Designing a nanobody against a DUF5329 domain-containing protein

The target is a DUF5329 domain-containing protein from Adhaeribacter, or possibly one domain of it.

Target sequence: MHKLFTFTFALLLTGWSQQVMAQQGKTGGIKPATVSARKLTEDQKIEHLINYIRGLEGATFIRNGSEYSAKAAAEHLELKRKNAGSRIKTARQFIDNLASESSMSGKKYQIRMKEGKTYFSRELLLKELERIEK

Starting nanobody: QVKLEESGGGLVQAGGSLRLSCAASGRTSSIYEVGWFRQTPGKERELVAAIDLIEGTIHYADSVKGRFTISRDNAKSTVYLQMNSLKPEDTAVYYCAALAKGSLGKYWGPGTQVTVSS

Modelled complex:
């Protein structure tokens, strides 16, 4: 099971409601309220991104040339967020200022996935943020 | 907010030792990481050693590992770089830098020259 945020909240379709479905078709692609109900606060987005990192089982995080587990990487990001305090207000700021590179060295964070492919952490985090904001 | 000042640089013969000090003033309780950098003319500043003041973790560049030791004295708000077995290639301006809570950038000291003669 991937640790990606998925639509386990997805859908609570009414399996047998006949009349409700007809009304949803009238506005031609307006999304159900469930899409709108997934509007996350910025703090919730940041927490999700940290949990996304924590859940990358078998992944290796590379920081300043050293290797760390997903759990250790998530704990490090929590510490950076706590130390940044109110200077980080948005998920985008969290990615750009804390989760993309070492604050001391400027070296970019990398993630080697269990199948062997390596990505910049920023790349994966921006993609996940985009996914949860749609 | 945070001010850093290096001391302890100077001229030393190869094989010798120096101890650099990075004294912090201002909002020193907000500092959570300190690093030593060095720069030779025409090259980018490179991280030499860093210490996380919360967790205590330490990092060294490969070129200095086993010869340099970073340490701290929290009561004096001072971080040290003990440099042993110095080589001419250690010649550089040494800077300390600090990360502080509530700030996104590094605070820098003005630097101290270290010259290792052969």
């Amino acid at each position: 099971m991937h640790k990606l945020f998925t639509f386990t909240f997805a859908l609570l379709l009414t399996g047998w409601s006949q009349q409700v479905m007809a009304q949803q078709g009238k506005t031609g692609g307006i999304k159900p309220a469930t899409v709108s109900a997934r509007k996350l606060t910025e703090d919730q987005k940041i927490e999700h991104l940290i949990n996304y990192i924590r859940g990358l089982e078998g992944a290796t995080f590379i920081r300043n040339g050293s290797e760390y587990s997903a759990k250790a990487a998530a704990e490090h990001l929590e510490l950076k967020r706590k130390n940044a305090g109110s200077r980080i207000k948005t998920a985008r700021q969290f990615i750009d200022n804390l989760a993309s590179e070492s604050s001391m060295s400027g070296k970019k964070y990398q993630i080697r996935m269990k199948e062997g492919k390596t990505y910049f952490s920023r790349e994966l985090l921006l993609k996940e943020l985009e996914r949860i904001e749609k | 907010q945070v001010k850093l000042e290096e001391s302890g640089g100077g001229l030393v013969q190869a094989g010798g030792s120096l101890r650099l000090s990075c004294a912090a003033s201002g909002r020193t309780s907000s500092i959570y990481e300190v690093g030593w950098f060095r720069q030779t003319p025409g090259k980018e500043r490179e991280l030499v050693a860093a210490i996380d003041l919360i967790e205590g973790t330490i990092h060294y560049a490969d070129s200095v590992k086993g010869r340099f030791t970073i340490s701290r004295d929290n009561a004096k708000s001072t971080v040290y770089l003990q440099m042993n077995s110095l080589k001419p290639e250690d010649t550089a301006v040494y800077y300390c830098a600090a990360l502080a809570k509530g700030s996104l950038g590094k605070y820098w000291g003005p630097g101290t020259q270290v010259t290792v003669s052969s």

The target site combines helices, strands and loops, including helical Asn83 and loop residues Arg87, Ser103, Met104 and Ser105. Numbering runs sequentially along each chain, not by an antibody scheme. All structures here are computer models, and the effects on binding are predicted from them, not measured. Each trial makes one change to the best design so far, initially the starting nanobody.

1. Which binds more strongly, the starting nanobody or a variant changing glutamate 33 to phenylalanine? The starting nanobody, by a large predicted margin. Its Glu33, in the CDR1 loop, rests against target Met104, whereas the variant cannot be placed reliably on the target. A rigid aromatic ring may be too bulky here.

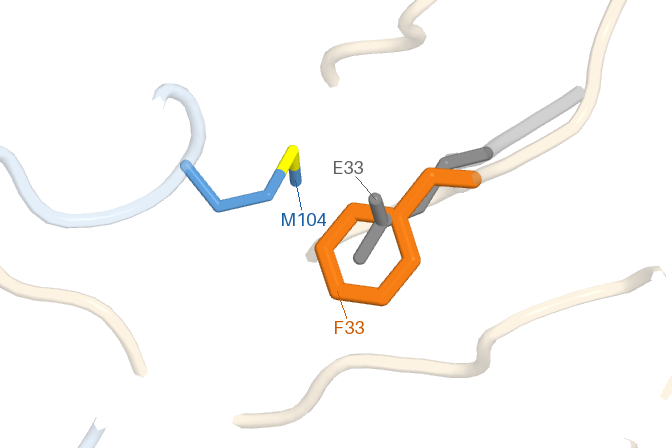
Glutamate 33 (gray) to phenylalanine (orange), with target Met104 in blue. Each close-up shows one of several predicted models, with close polar atoms joined by dashes; the text follows the consensus of the predictions, so the two can differ.

2. Is binding impaired by changing leucine 99 to histidine? Yes, it is predicted to weaken. Leu99, in CDR3, lies against target Ser103 and Met104, and the histidine variant has no dependable binding position. A polar ring probably suits the greasy methionine less well than leucine does.

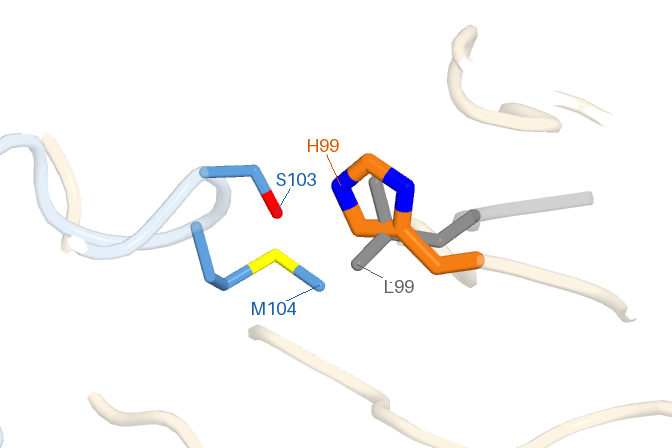
Leucine 99 to histidine, with target Ser103 and Met104.

3. Can a variant changing tyrosine 32 to valine out-bind the best design so far? No, the prediction is roughly a tie, so tyrosine stays. In CDR1, Tyr32 leans on target Asn83, which the shorter valine only grazes. The ring's contact seems to contribute little.

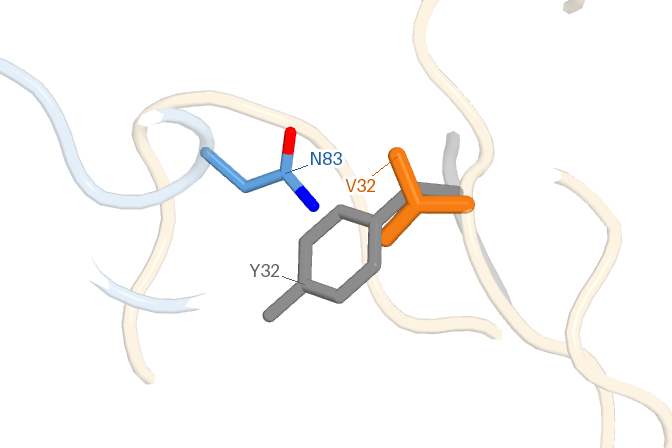
Tyrosine 32 to valine, with target Asn83.

4. Which binds more strongly, the best design so far or a variant changing glutamate 33 to glutamine? Neither; they look equivalent in the models, and glutamate stays. Glutamine is similar in size but uncharged, and only brushes target Met104. Alongside the phenylalanine result, this suggests that size matters more here than charge.

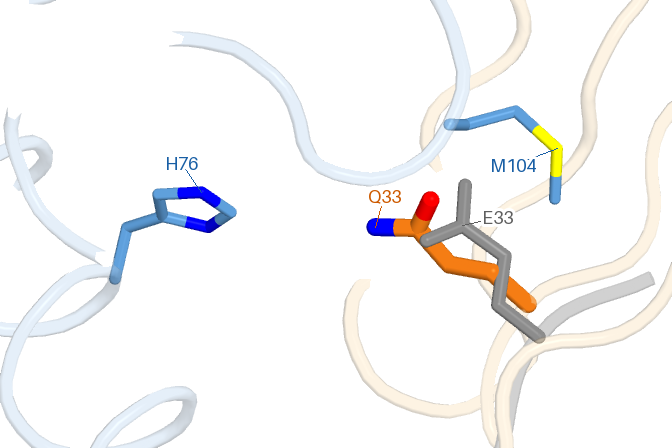
Glutamate 33 to glutamine, with target His76 and Met104.

5. Does changing leucine 99 to phenylalanine impair binding? Yes, severely, according to the prediction. Leucine's fit against target Ser103 and Met104 gives way to an uncertain placement of the whole nanobody. Hydrophobic character alone seems insufficient: both rings tried here fare worse, which points to a need for leucine's shape.

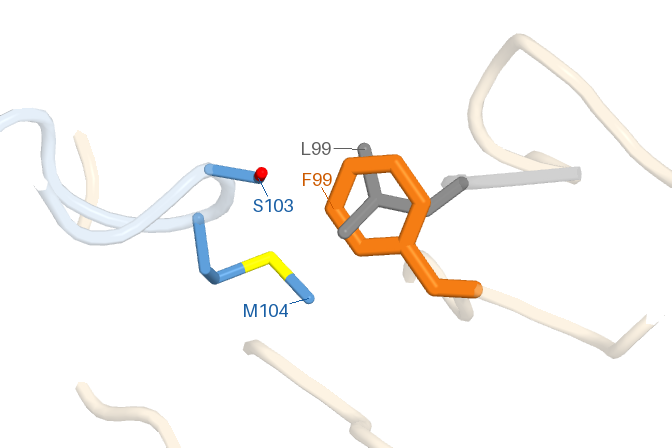
Leucine 99 to phenylalanine, with target Ser103 and Met104.

6. Can changing glycine 35 to aspartate beat the best design so far? No, predicted binding falls far short. Gly35, in CDR1, just reaches target Met104, and the variant finds no convincing fit. Aspartate probably puts bulk and charge where the methionine needs room.

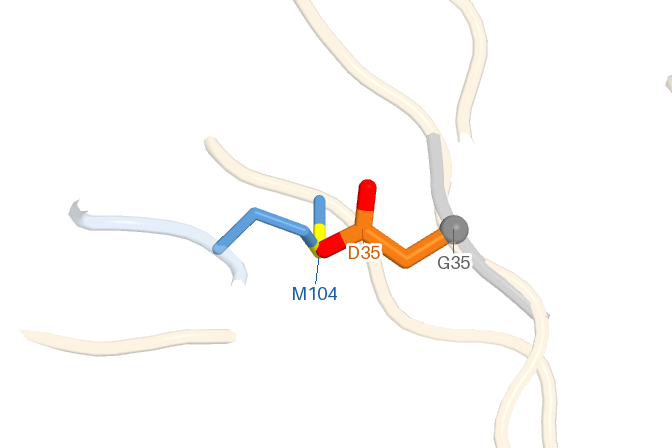
Glycine 35 to aspartate, laid onto the earlier design's pose, with target Met104.

7. Which holds the target more tightly, the best design so far or a variant changing aspartate 52 to asparagine? The variant is predicted to be far stronger and is carried forward. In CDR2, Asp52 has no consistent target contact, and Asn52 merely grazes target Leu79. Elsewhere, binder Glu55 gains packing and a hydrogen bond with target His76, while binder Lys106 stops resting on target Met104. Removing a negative charge may help this acidic loop settle against the helix.

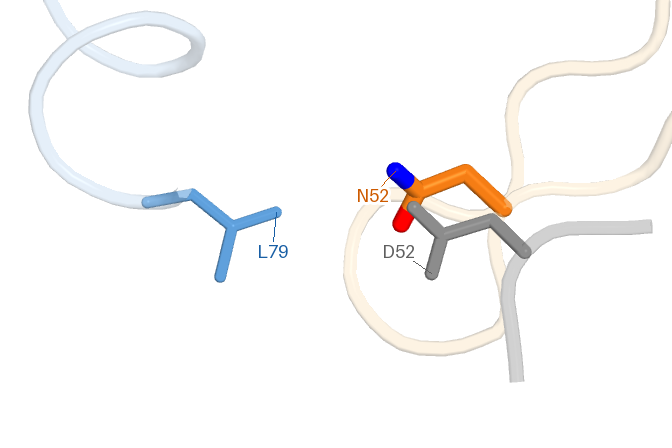
Aspartate 52 to asparagine, with target Leu79.

8. Is binding impaired by changing glycine 102 to lysine? No, modelled binding is preserved, though without a gain glycine stays. Either residue at this CDR3 position uses its backbone to hydrogen-bond with target Arg87 and the backbone of target Asn83, which probably explains why adding a side chain matters little.

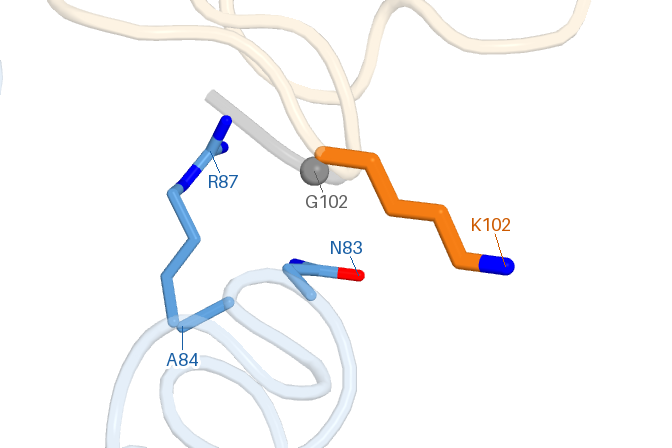
Glycine 102 to lysine, with target Asn83, Ala84 and Arg87.

9. Can a variant changing isoleucine 54 to aspartate out-bind the best design so far? Yes, it is predicted to, and the change is kept. In CDR2, aspartate retains isoleucine's contact with target Leu79 and adds a hydrogen bond to target Asn83. Binder Leu104 also gains contact with target Asn97. A compact polar side chain may suit the surroundings of Asn83 better than a greasy one.

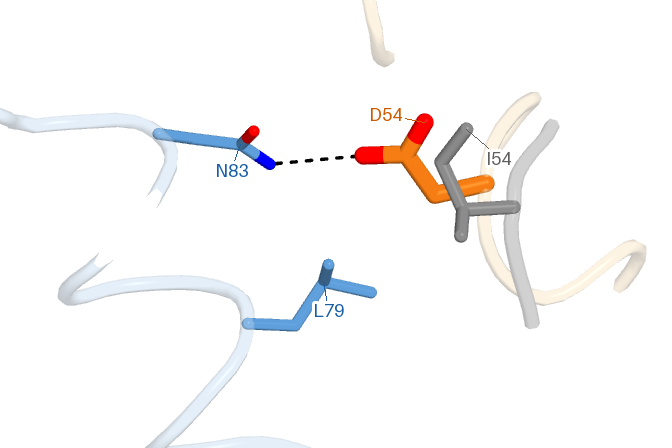
Isoleucine 54 to aspartate, with target Leu79 and Asn83.

10. Which binds more strongly, the best design so far or a variant changing the binder's serine 103 to tyrosine? The variant appears stronger in the models and is carried forward. This CDR3 serine only brushes target Arg87, and tyrosine makes no lasting contact with the target, so the contacts do not explain the gain.

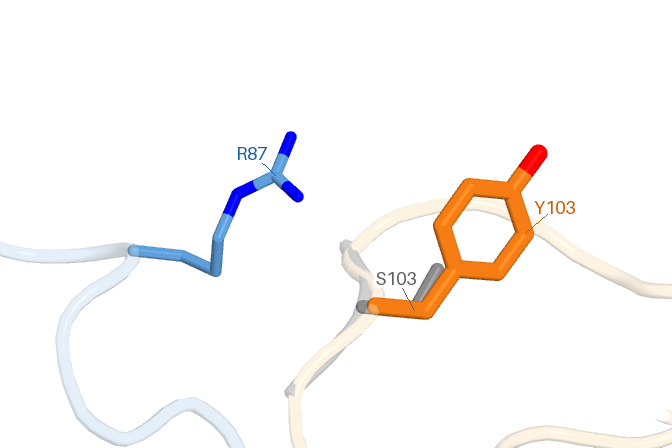
Binder serine 103 to tyrosine, with target Arg87.

11. Does binding suffer on changing leucine 104 to serine? Yes, it is expected to weaken. Leu104, in CDR3, nestles against target Arg87, Ile88 and Asn97, while serine keeps only a faint touch on Arg87. The small polar side chain probably leaves this patch unfilled.

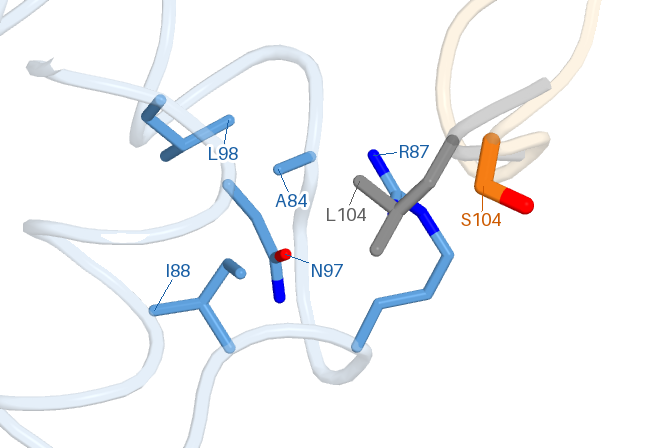
Leucine 104 to serine, with target residues including Arg87, Ile88 and Asn97.

12. Can changing aspartate 54 to threonine beat the best design so far? No, computed binding is about level, and aspartate stays. Threonine gives up the hydrogen bond to target Asn83 and rests against target Leu79. That bond therefore seems dispensable; what both residues offer over isoleucine may be smaller size and polarity.

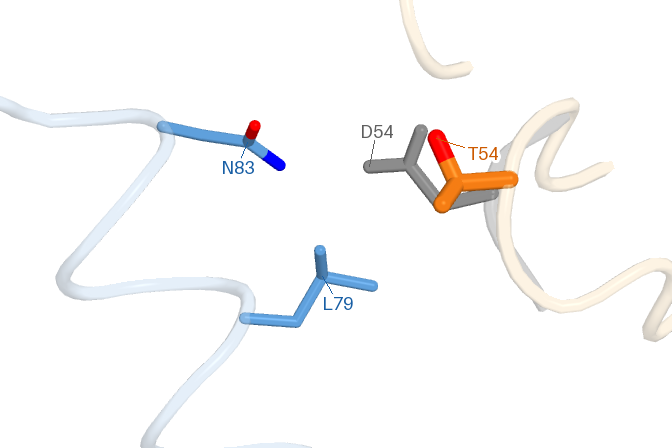
Aspartate 54 to threonine, with target Leu79 and Asn83.

13. Which binds more strongly, the best design so far or a variant changing glycine 35 to leucine? The best design so far, by a wide predicted margin. Glycine lightly touches target Met104, but with leucine no reliable complex emerges. Since charged and greasy replacements both do badly, lack of space is the likely cause.

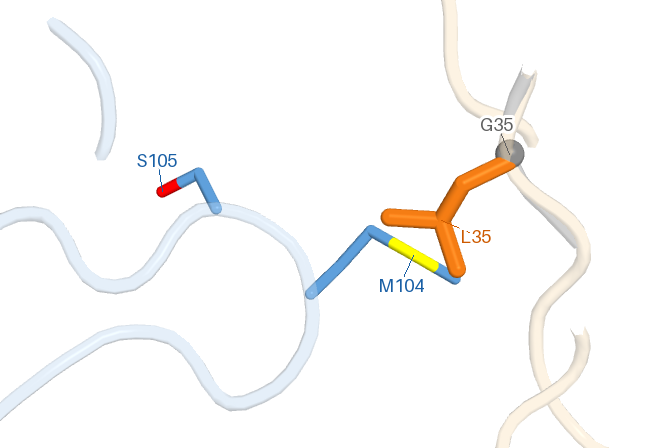
Glycine 35 to leucine, laid onto the earlier design's pose, with target Met104 and Ser105.

14. Is binding impaired by changing glycine 102 to asparagine? No, it is predicted to hold about steady, and glycine stays. Asparagine keeps the backbone hydrogen bond with target Asn83 and restores the one to target Arg87, which glycine lacks in the current design. Again, the side chain seems secondary.

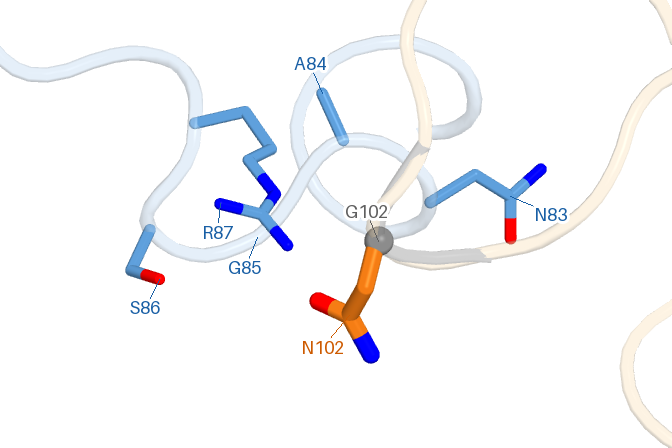
Glycine 102 to asparagine, with target residues Asn83 through Arg87.

15. Can a variant changing leucine 104 to tryptophan out-bind the best design so far? No, it falls far short in the prediction. Tryptophan meets target Arg87, Ile88 and Asn97 just as leucine does, so the contacts alone do not explain the loss. Its large ring system may fit the patch awkwardly.

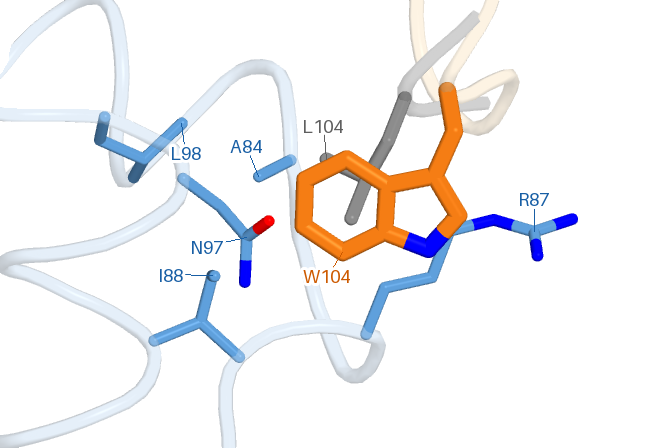
Leucine 104 to tryptophan, with target residues including Arg87, Ile88 and Asn97.

The best design overall combines aspartate 52 to asparagine, isoleucine 54 to aspartate and serine 103 to tyrosine. It is predicted to bind far better than the starting nanobody, and its interface is modelled with confidence.

Final nanobody: QVKLEESGGGLVQAGGSLRLSCAASGRTSSIYEVGWFRQTPGKERELVAAINLDEGTIHYADSVKGRFTISRDNAKSTVYLQMNSLKPEDTAVYYCAALAKGYLGKYWGPGTQVTVSS

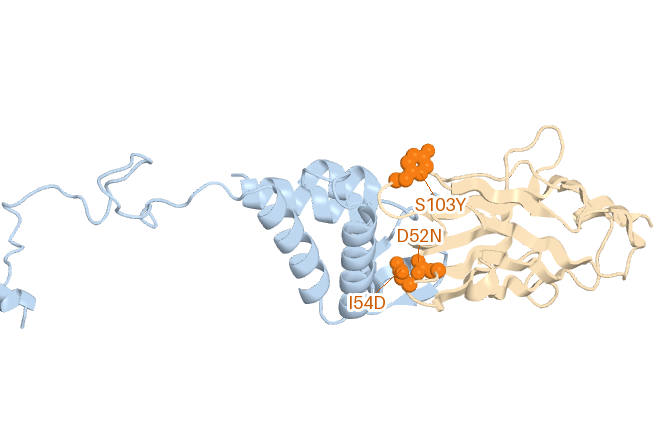
The final complex, with the target pale blue, the binder pale orange and side chains that differ from the start as orange spheres.

What does this target want from a binder? The predictions favor a snug, uncrowded seat for target Met104, formed by binder Glu33, Leu99 and Lys106 with framework residues Phe37 and Leu47. They favor leucine at binder position 99, glutamate or glutamine at 33 and glycine at 35. On CDR3, they also favor a medium-sized hydrophobic leucine at 104, against target Arg87, Ile88 and Asn97. Binder position 102 bonds to target Asn83 through its backbone and accepts glycine, lysine or asparagine, while tyrosine is preferred to serine at 103 for unclear reasons.

In CDR2, the predictions favor neutral asparagine at 52 and a small polar residue, aspartate or threonine, at 54. In the final model, binder Glu55 forms a salt bridge with target Arg63 and a hydrogen bond with target His76, though no trial tests its contribution. The predictions argue against phenylalanine at binder position 33, added bulk at 35, rings at 99 and a much smaller or larger residue at 104.